User: What chemical problem does a nanobody face in binding Avd, a diversity-generating retroelement protein from Planctomycetota?

The target is: MMAEELKVIADFYDFMLWMIKHTEKFPRHHRYSLGLAIENRLQSILGLLLRAKYTRDKAPILSEANMELEALRFQIRLAKDLKVLPVKSHGHAAGLMQSIGSQIGGWAKRKA

The starting nanobody is: EVQLVESGGGLVQAGGSLRLSCVASGIWISDGLMAWYRQPPGNERDWVATIFGGITVEADSVKGRFTVSRDNAKNTLYLQMNSLEPEDTATYYCWDDEHEIWGQGTLVTVSS

Structure prediction before any mutation:
């Protein structure tokens, strides 16, 4: 429980930092629209994971985090499709999000 | 100078194992995103595996056979390759995402 919670939060924080370094490079016409939207969603997911850590009934919070992660997957794919995120970087992001999503799912299924 | 130097390639029979190393100099490879790619003869460079913080992700074609790992004390990224097949024949490259650099590659040849 403790190690798993700490791991997913740490992994997501690292992913958030990595992704922000990419959105900072978006061209102006996407940076303050799609880029900002991605950054805001990243922060929202982190907030949900932190709240789940300190909440007894975690399942609804973690379900919301997974829904937000799914929305994030589409935003990041959109960045690749608009060619403001390199295909290689999108590939890495997809793999990292899959691992984070599996961890959230595992956390949500554990009995507190 | 920032460099990645791969080693450990060679000729191996099908079913055999190799461990590739990628030694970094001029940088620390702490918890940043690093990856292995491979380029089969006459083909494009394909993603093999990624390590980022506590996350590892492997391509489906190598899942269960290849394991990526990192030893921060030795500033070294590893790729353990087991159950090698002729289709694994390629030049293997190490990638550091933060500095956007490739190593020079190490050739792996798997014979029947």
């Amino acid at each position: 429980m403790m190690a798993e919670e700490l791991k997913v939060i740490a992994d997501f924080y690292d992913f958030m930092l990595w992704m922000i370094k990419h959105t900072e490079k978006f061209p102006r016409h996407h940076r303050y629209s799609l880029g900002l939207a991605i950054e805001n969603r990243l922060q929202s997911i982190l907030g949900l994971l932190l709240r789940a850590k300190y909440t007894r009934d975690k399942a609804p919070i973690l379900s919301e985090a997974n829904m937000e992660l799914e929305a994030l997957r589409f935003q990041i794919r959109l960045a690749k499709d608009l060619k403001v995120l390199p295909v290689k970087s999108h590939g890495h992001a997809a793999g990292l999000m899959q691992s984070i999503g599996s961890q959230i799912g595992g956390w949500a299924k554990r009995k507190a | 100078e920032v460099q990645l130097v791969e080693s450990g390639g060679g000729l191996v029979q099908a079913g055999g194992s190799l461990r590739l190393s990628c030694v970094a100099s001029g940088i620390w490879i702490s918890d940043g995103l690093m990856a292995w790619y491979r380029q089969p003869p006459g083909n494009e460079r394909d993603w093999v595996a990624t390590i980022f913080g506590g996350i590892t992700v492997e391509a489906d074609s190598v899942k269960g056979r290849f394991t990526v790992s990192r030893d921060n004390a030795k500033n070294t990224l590893y790729l353990q390759m087991n159950s090698l097949e002729p289709e694994d024949t390629a030049t293997y490259y190490c990638w550091d995402d933060e500095h956007e650099i490739w190593g020079q590659g190490t050739l792996v040849t798997v014979s029947s």

Reply: It must cover greasy side chains on a helical surface while accommodating the charges around them. The target's F15, W18 and L96 lie among acidic D11 and D14, histidines H22 and H92, and lysines K7, K21, K25 and K88. All structures and outcomes here are computed predictions, with no binding measurements behind them. Numbering runs sequentially along each chain, without an antibody scheme. Each candidate is compared with the reference, the best design so far.

User: What do L33S in the binder's CDR1 and T50Y in CDR2 do?

Reply: The pair is computed to be strongly unfavorable. In the reference, L33 rests against the target's W18 and H92, and T50 touches and hydrogen-bonds to H92. Serine offers less nonpolar surface and tyrosine may crowd the histidine, but that is inference, since the candidate cannot be placed reliably.

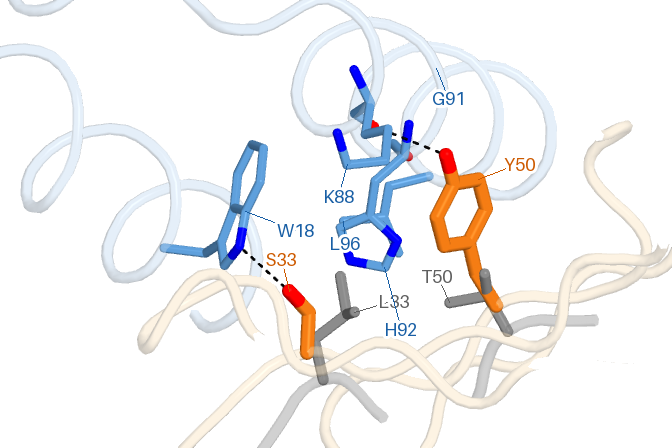
L33S and T50Y near the target's W18 and H92, with old side chains gray, new ones orange and target residues blue. Throughout, dashed lines are the polar contacts of just the one model drawn; only those that persist from model to model count as bonds in the text.

User: How about L33T, with W95A and D97T in CDR3?

Reply: These swaps are computed to be very unfavorable, and the docking becomes uncertain. Besides altering L33, they remove the W95 ring that lies along the target's K88 and the D97 carboxylate that hydrogen-bonds to its W18. Any of these losses could matter.

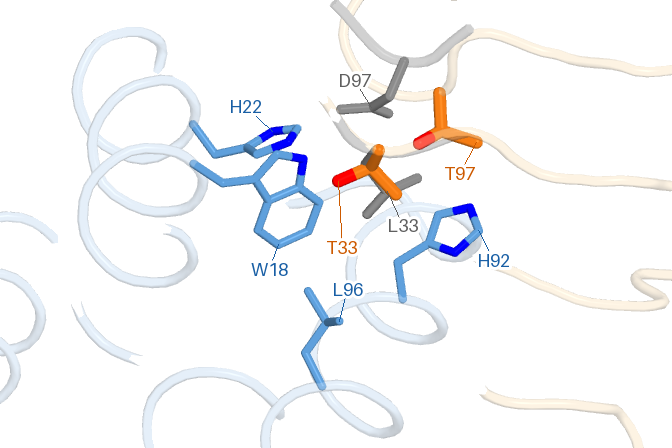
L33T and D97T laid onto the reference pose, beside the target's W18, H22 and H92.

User: And I55V with V57T, both in CDR2?

Reply: The computed effect is plainly unfavorable. I55 ordinarily meets the target's D11, L96, S99 and I100, while V57 covers its G95. Threonine may put a hydroxyl where a methyl fits better, but there is no dependable pose to confirm this.

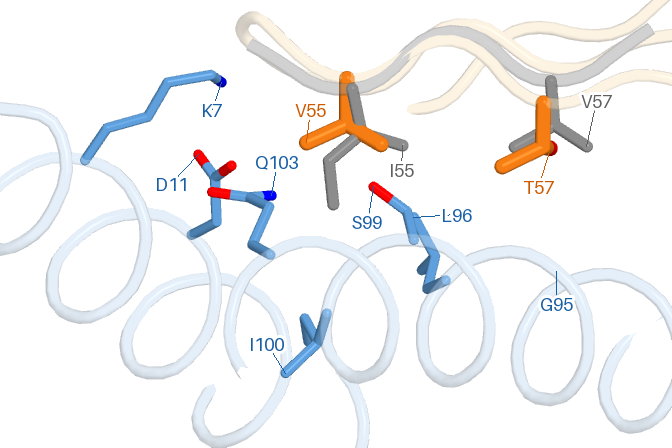
I55V and V57T with the target's D11, G95, L96 and S99.

User: What follows from F52W in CDR2 plus W95P?

Reply: This candidate is computed to be highly unfavorable. F52 nestles among the target's D14, F15, W18 and L96, where tryptophan may be too large. Proline removes the ring beside the target's K88 and could distort the backbone. The new contacts cannot be trusted.

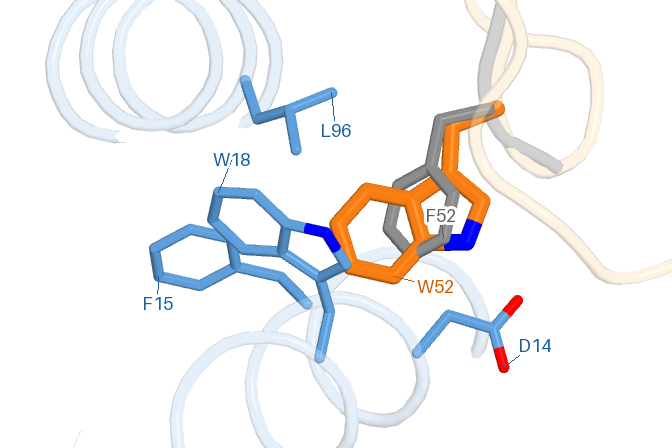
F52W overlaid on the reference pose, among the target's D14, F15, W18 and L96.

User: Suppose the swaps are L33I, G54R and D97L.

Reply: Together they are computed to be strongly unfavorable, with no settled placement. The backbone of G54 in CDR2 hydrogen-bonds to the target's K7, so arginine might bring like charges together. Leucine's side chain also cannot replace D97's hydrogen bond to the target's W18, and isoleucine reshapes the surface that position 33 offers that ring.

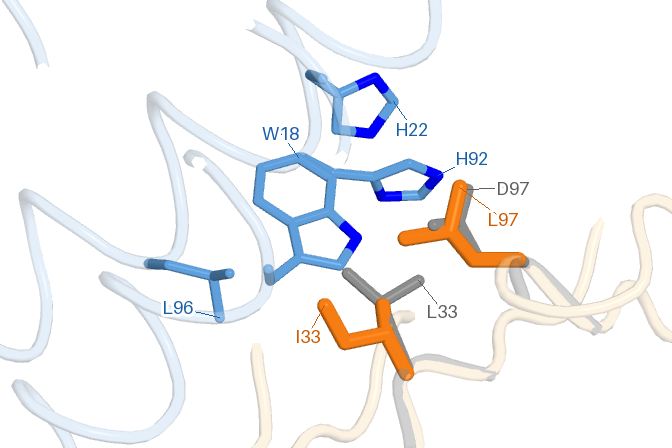
L33I and D97L set on the reference pose, near the target's W18, H22 and H92.

User: What about G53F and G54K, neighbors in CDR2?

Reply: A large unfavorable change is computed. G53 only grazes the target's D14, and G54 bonds to its K7. Glycines allow turns that other residues strain to make, so these swaps may disturb the loop, although no reliable complex emerges to show it.

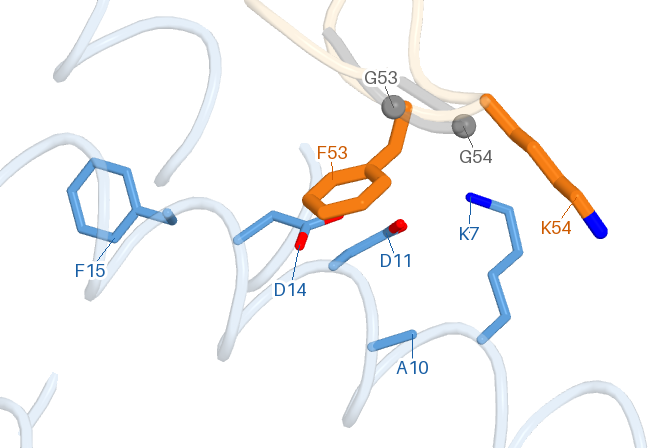
G53F and G54K superimposed on the reference pose, by the target's K7, D11 and D14.

User: How does CDR2 take T50I, I55L and V57L?

Reply: The combination is computed to be very unfavorable. Isoleucine lacks the hydroxyl of T50, the likely source of its hydrogen bond to the target's H92. The leucines also change the shapes facing the target's G95 and L96. With the pose uncertain, the cause stays open.

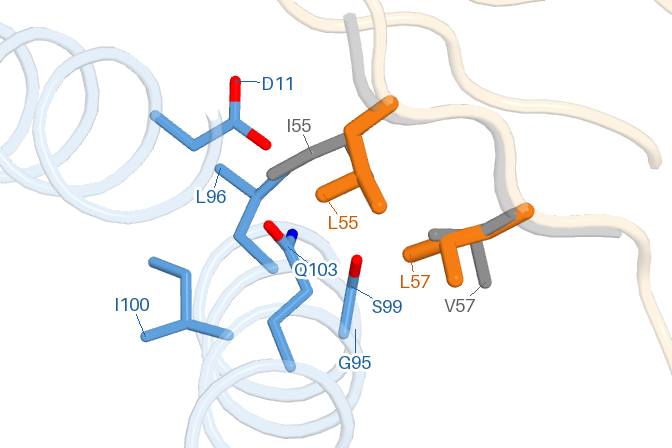
I55L and V57L on the reference pose, with the target's D11, G95 and L96.

User: And L33I together with F52I?

Reply: That is computed to be highly unfavorable, and no convincing arrangement results. Both original residues lean on the target's W18. Isoleucine is also hydrophobic, but it branches next to the backbone and may fit poorly around the ring. The starting design remains the reference.

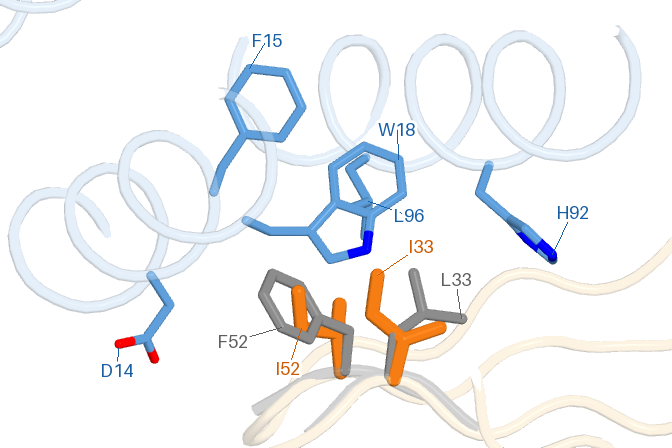
L33I and F52I laid over the reference pose, around the target's F15, W18 and L96.

User: What happens with D31G in CDR1 and F52L?

Reply: This candidate is computed to be strongly favorable and becomes the reference. L52 keeps contact with the target's D14, W18 and L96 but loses F15. The binder's V57 now reaches the target's L96, while I55 leaves the target's S99. Position 31 has no lasting contact before or after. Leucine may fit more comfortably, or glycine may relax CDR1, and the credit cannot be divided.

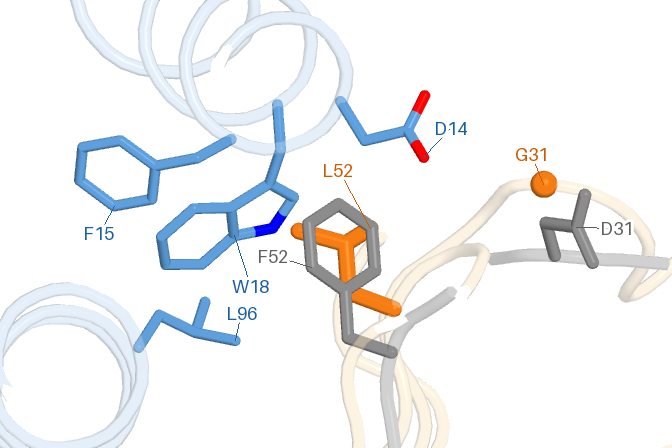
F52L and D31G, shown with the target's D14, F15, W18 and L96.

User: With those carried forward, what do L33W and W95E do?

Reply: They are computed to be very unfavorable, leaving the binder's position unclear. Tryptophan may overfill the space L33 occupies against the target's W18 and H92. Glutamate could in principle pair with the target's K88, but it gives up the broad surface W95 lays against that lysine.

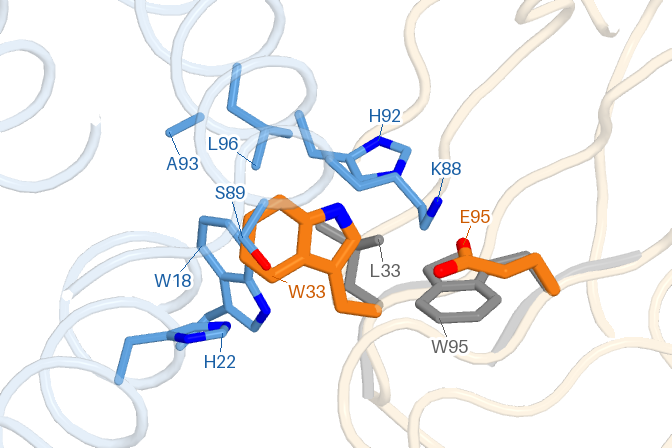
L33W and W95E overlaid on the reference pose, near the target's W18, K88 and H92.

User: What about L33T paired with T50Y?

Reply: The computed outcome is strongly unfavorable, without a trustworthy pose. As in the first candidate, a small polar residue and a bulky ring replace side chains that meet the target's H92. This suggests a close fit there, though it does not separate the two swaps.

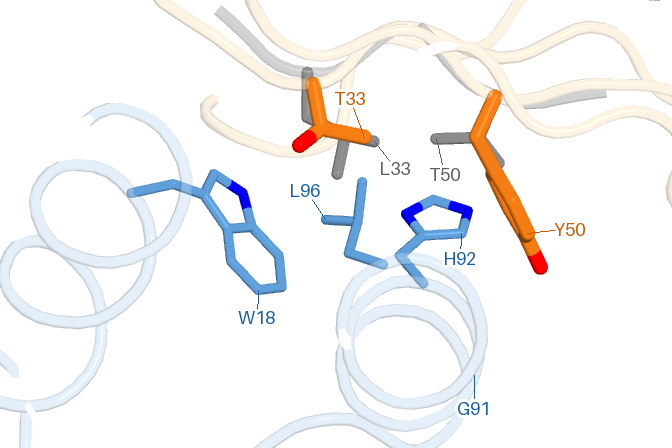
L33T and T50Y beside the target's W18, G91 and H92.

User: How do L52M and G54Y fare?

Reply: They are computed to be highly unfavorable. M52 keeps leucine's partners and adds the target's F15. Y54, however, loses the backbone hydrogen bond to the target's K7 and only brushes K7, D11 and D14. Losing glycine's flexibility may be costly, but the contacts alone do not explain so large a drop.

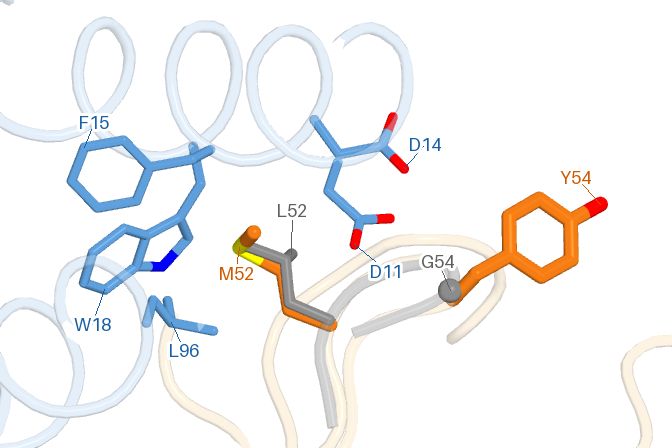
L52M and G54Y with the target's D11, D14, F15 and W18.

User: And D97N with E98D in CDR3?

Reply: The pair is computed to be about neutral, so the reference stays. D97 lies against the target's W18 and hydrogen-bonds to W18 and H22, whereas N97 bonds to the target's S89. E98 only skims the target's K25, while D98 hydrogen-bonds to W18 and forms a salt bridge with the target's K21. Gains and losses plausibly cancel.

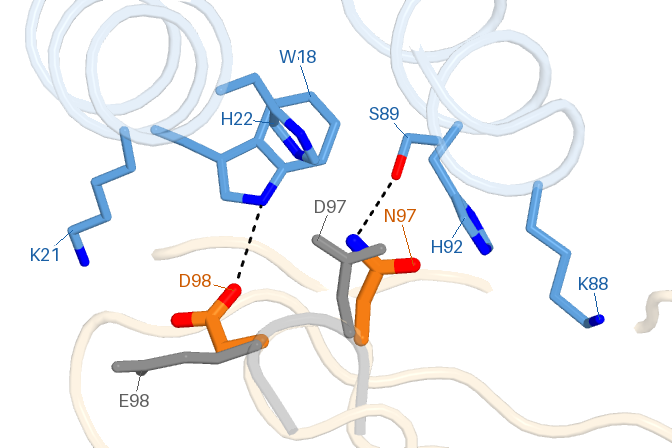
D97N and E98D among the target's W18, K21, H22 and S89.

User: What if E98D comes with I55A?

Reply: That candidate is computed to be plainly favorable, and both swaps enter the reference. D98 again pairs with the target's K21, now with D97 retained. A55 still touches the target's D11 but no longer L96. The binder's L52 gains the target's F15, and G54 loses its bond to K7. The shorter acid may suit K21 better, though alanine could also contribute.

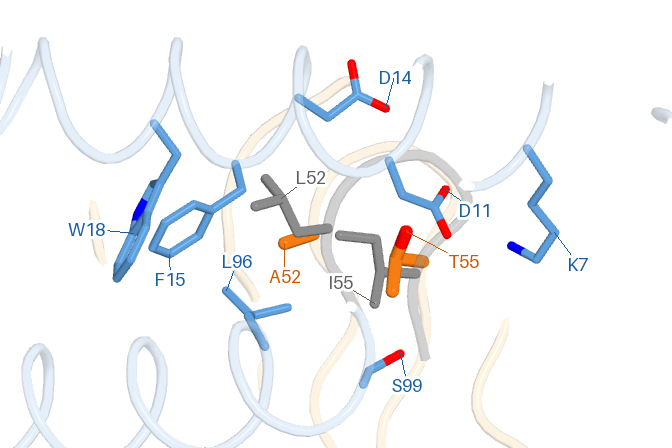
L52A and I55T laid onto the reference pose, near the target's D11, W18 and L96.

User: Those two, L52A and I55T, form a separate candidate that precedes I55A. How does it compare with the reference carrying only D31G and F52L?

Reply: It is computed to be strongly unfavorable, has no reliable pose and is not carried forward. Alanine removes most of the side chain that meets the target's D14, W18 and L96, while threonine brings polarity near L96, probably leaving that patch poorly covered. The I55A and E98D candidate, which follows it and becomes the reference, keeps L52.

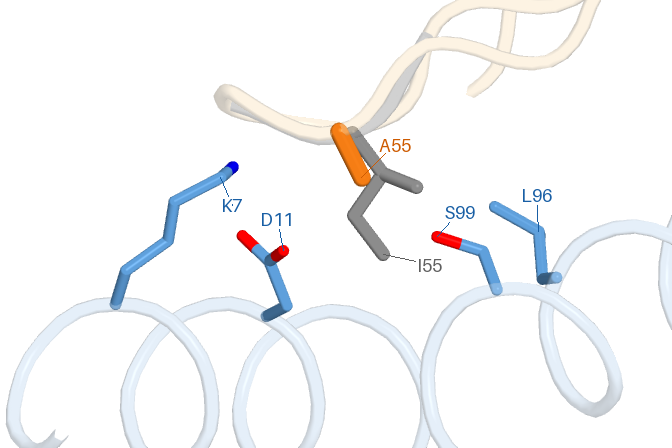
I55A with the target's K7, D11, L96 and S99.

User: From there, what do W28S and G32D in CDR1 do alongside E58Y in CDR2?

Reply: A plainly favorable change is computed, making this the reference. Positions 28 and 58 have no lasting target contact before or after, and D32 only just reaches the target's K21. Elsewhere, G54 regains its bond to the target's K7, D97 bonds to its S89, and framework W102 meets its K88, while L52 loses F15. The benefit may be indirect, through loop shape, and no single swap can claim it.

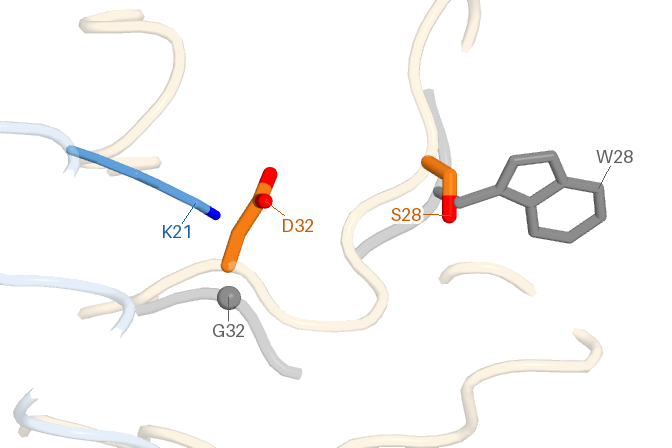
G32D and W28S, shown with the target's K21.

User: Which design is best overall?

Reply: The one carrying W28S, D31G, G32D, F52L, I55A, E58Y and E98D, computed to be far more favorable than the start, with a confidently predicted interface.

Its sequence is: EVQLVESGGGLVQAGGSLRLSCVASGISISGDLMAWYRQPPGNERDWVATILGGATVYADSVKGRFTVSRDNAKNTLYLQMNSLEPEDTATYYCWDDDHEIWGQGTLVTVSS

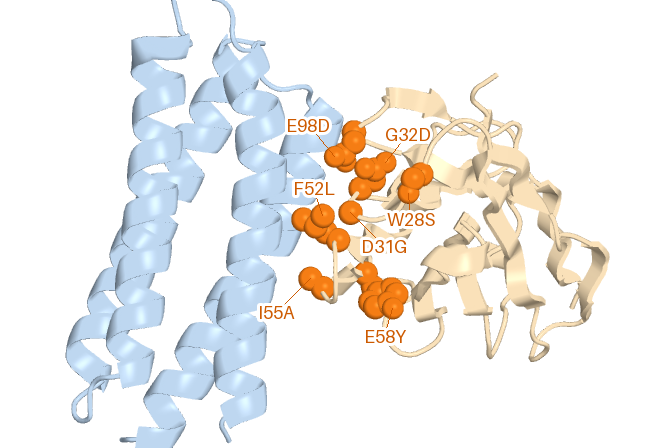
The whole final complex, with the target pale blue, the binder pale orange and side chains that differ from the start as orange spheres.

User: What does this target want from a binder?

Reply: The predictions favor a center of medium-sized hydrophobic side chains: leucines at binder positions 33 and 52 against the target's W18, and V57 over its G95 and L96. Alanine can suffice at 55. They favor keeping the binder's T50 and Y37 as hydrogen-bond partners for H92, and its W95, Y37 and W102 as aromatic cover for K88. Acidic CDR3 side chains complete the modelled interface, with D97 bonding to the target's W18, H22 and S89, D98 pairing with K21, and E100 with K25.

Because the swaps come in groups, the warnings for single positions are inferences. The predictions favor leaving the binder's glycines at 53 and 54 alone, retaining W95, and avoiding bulk at 50 and very small, oversized or beta-branched side chains at 33 and 52.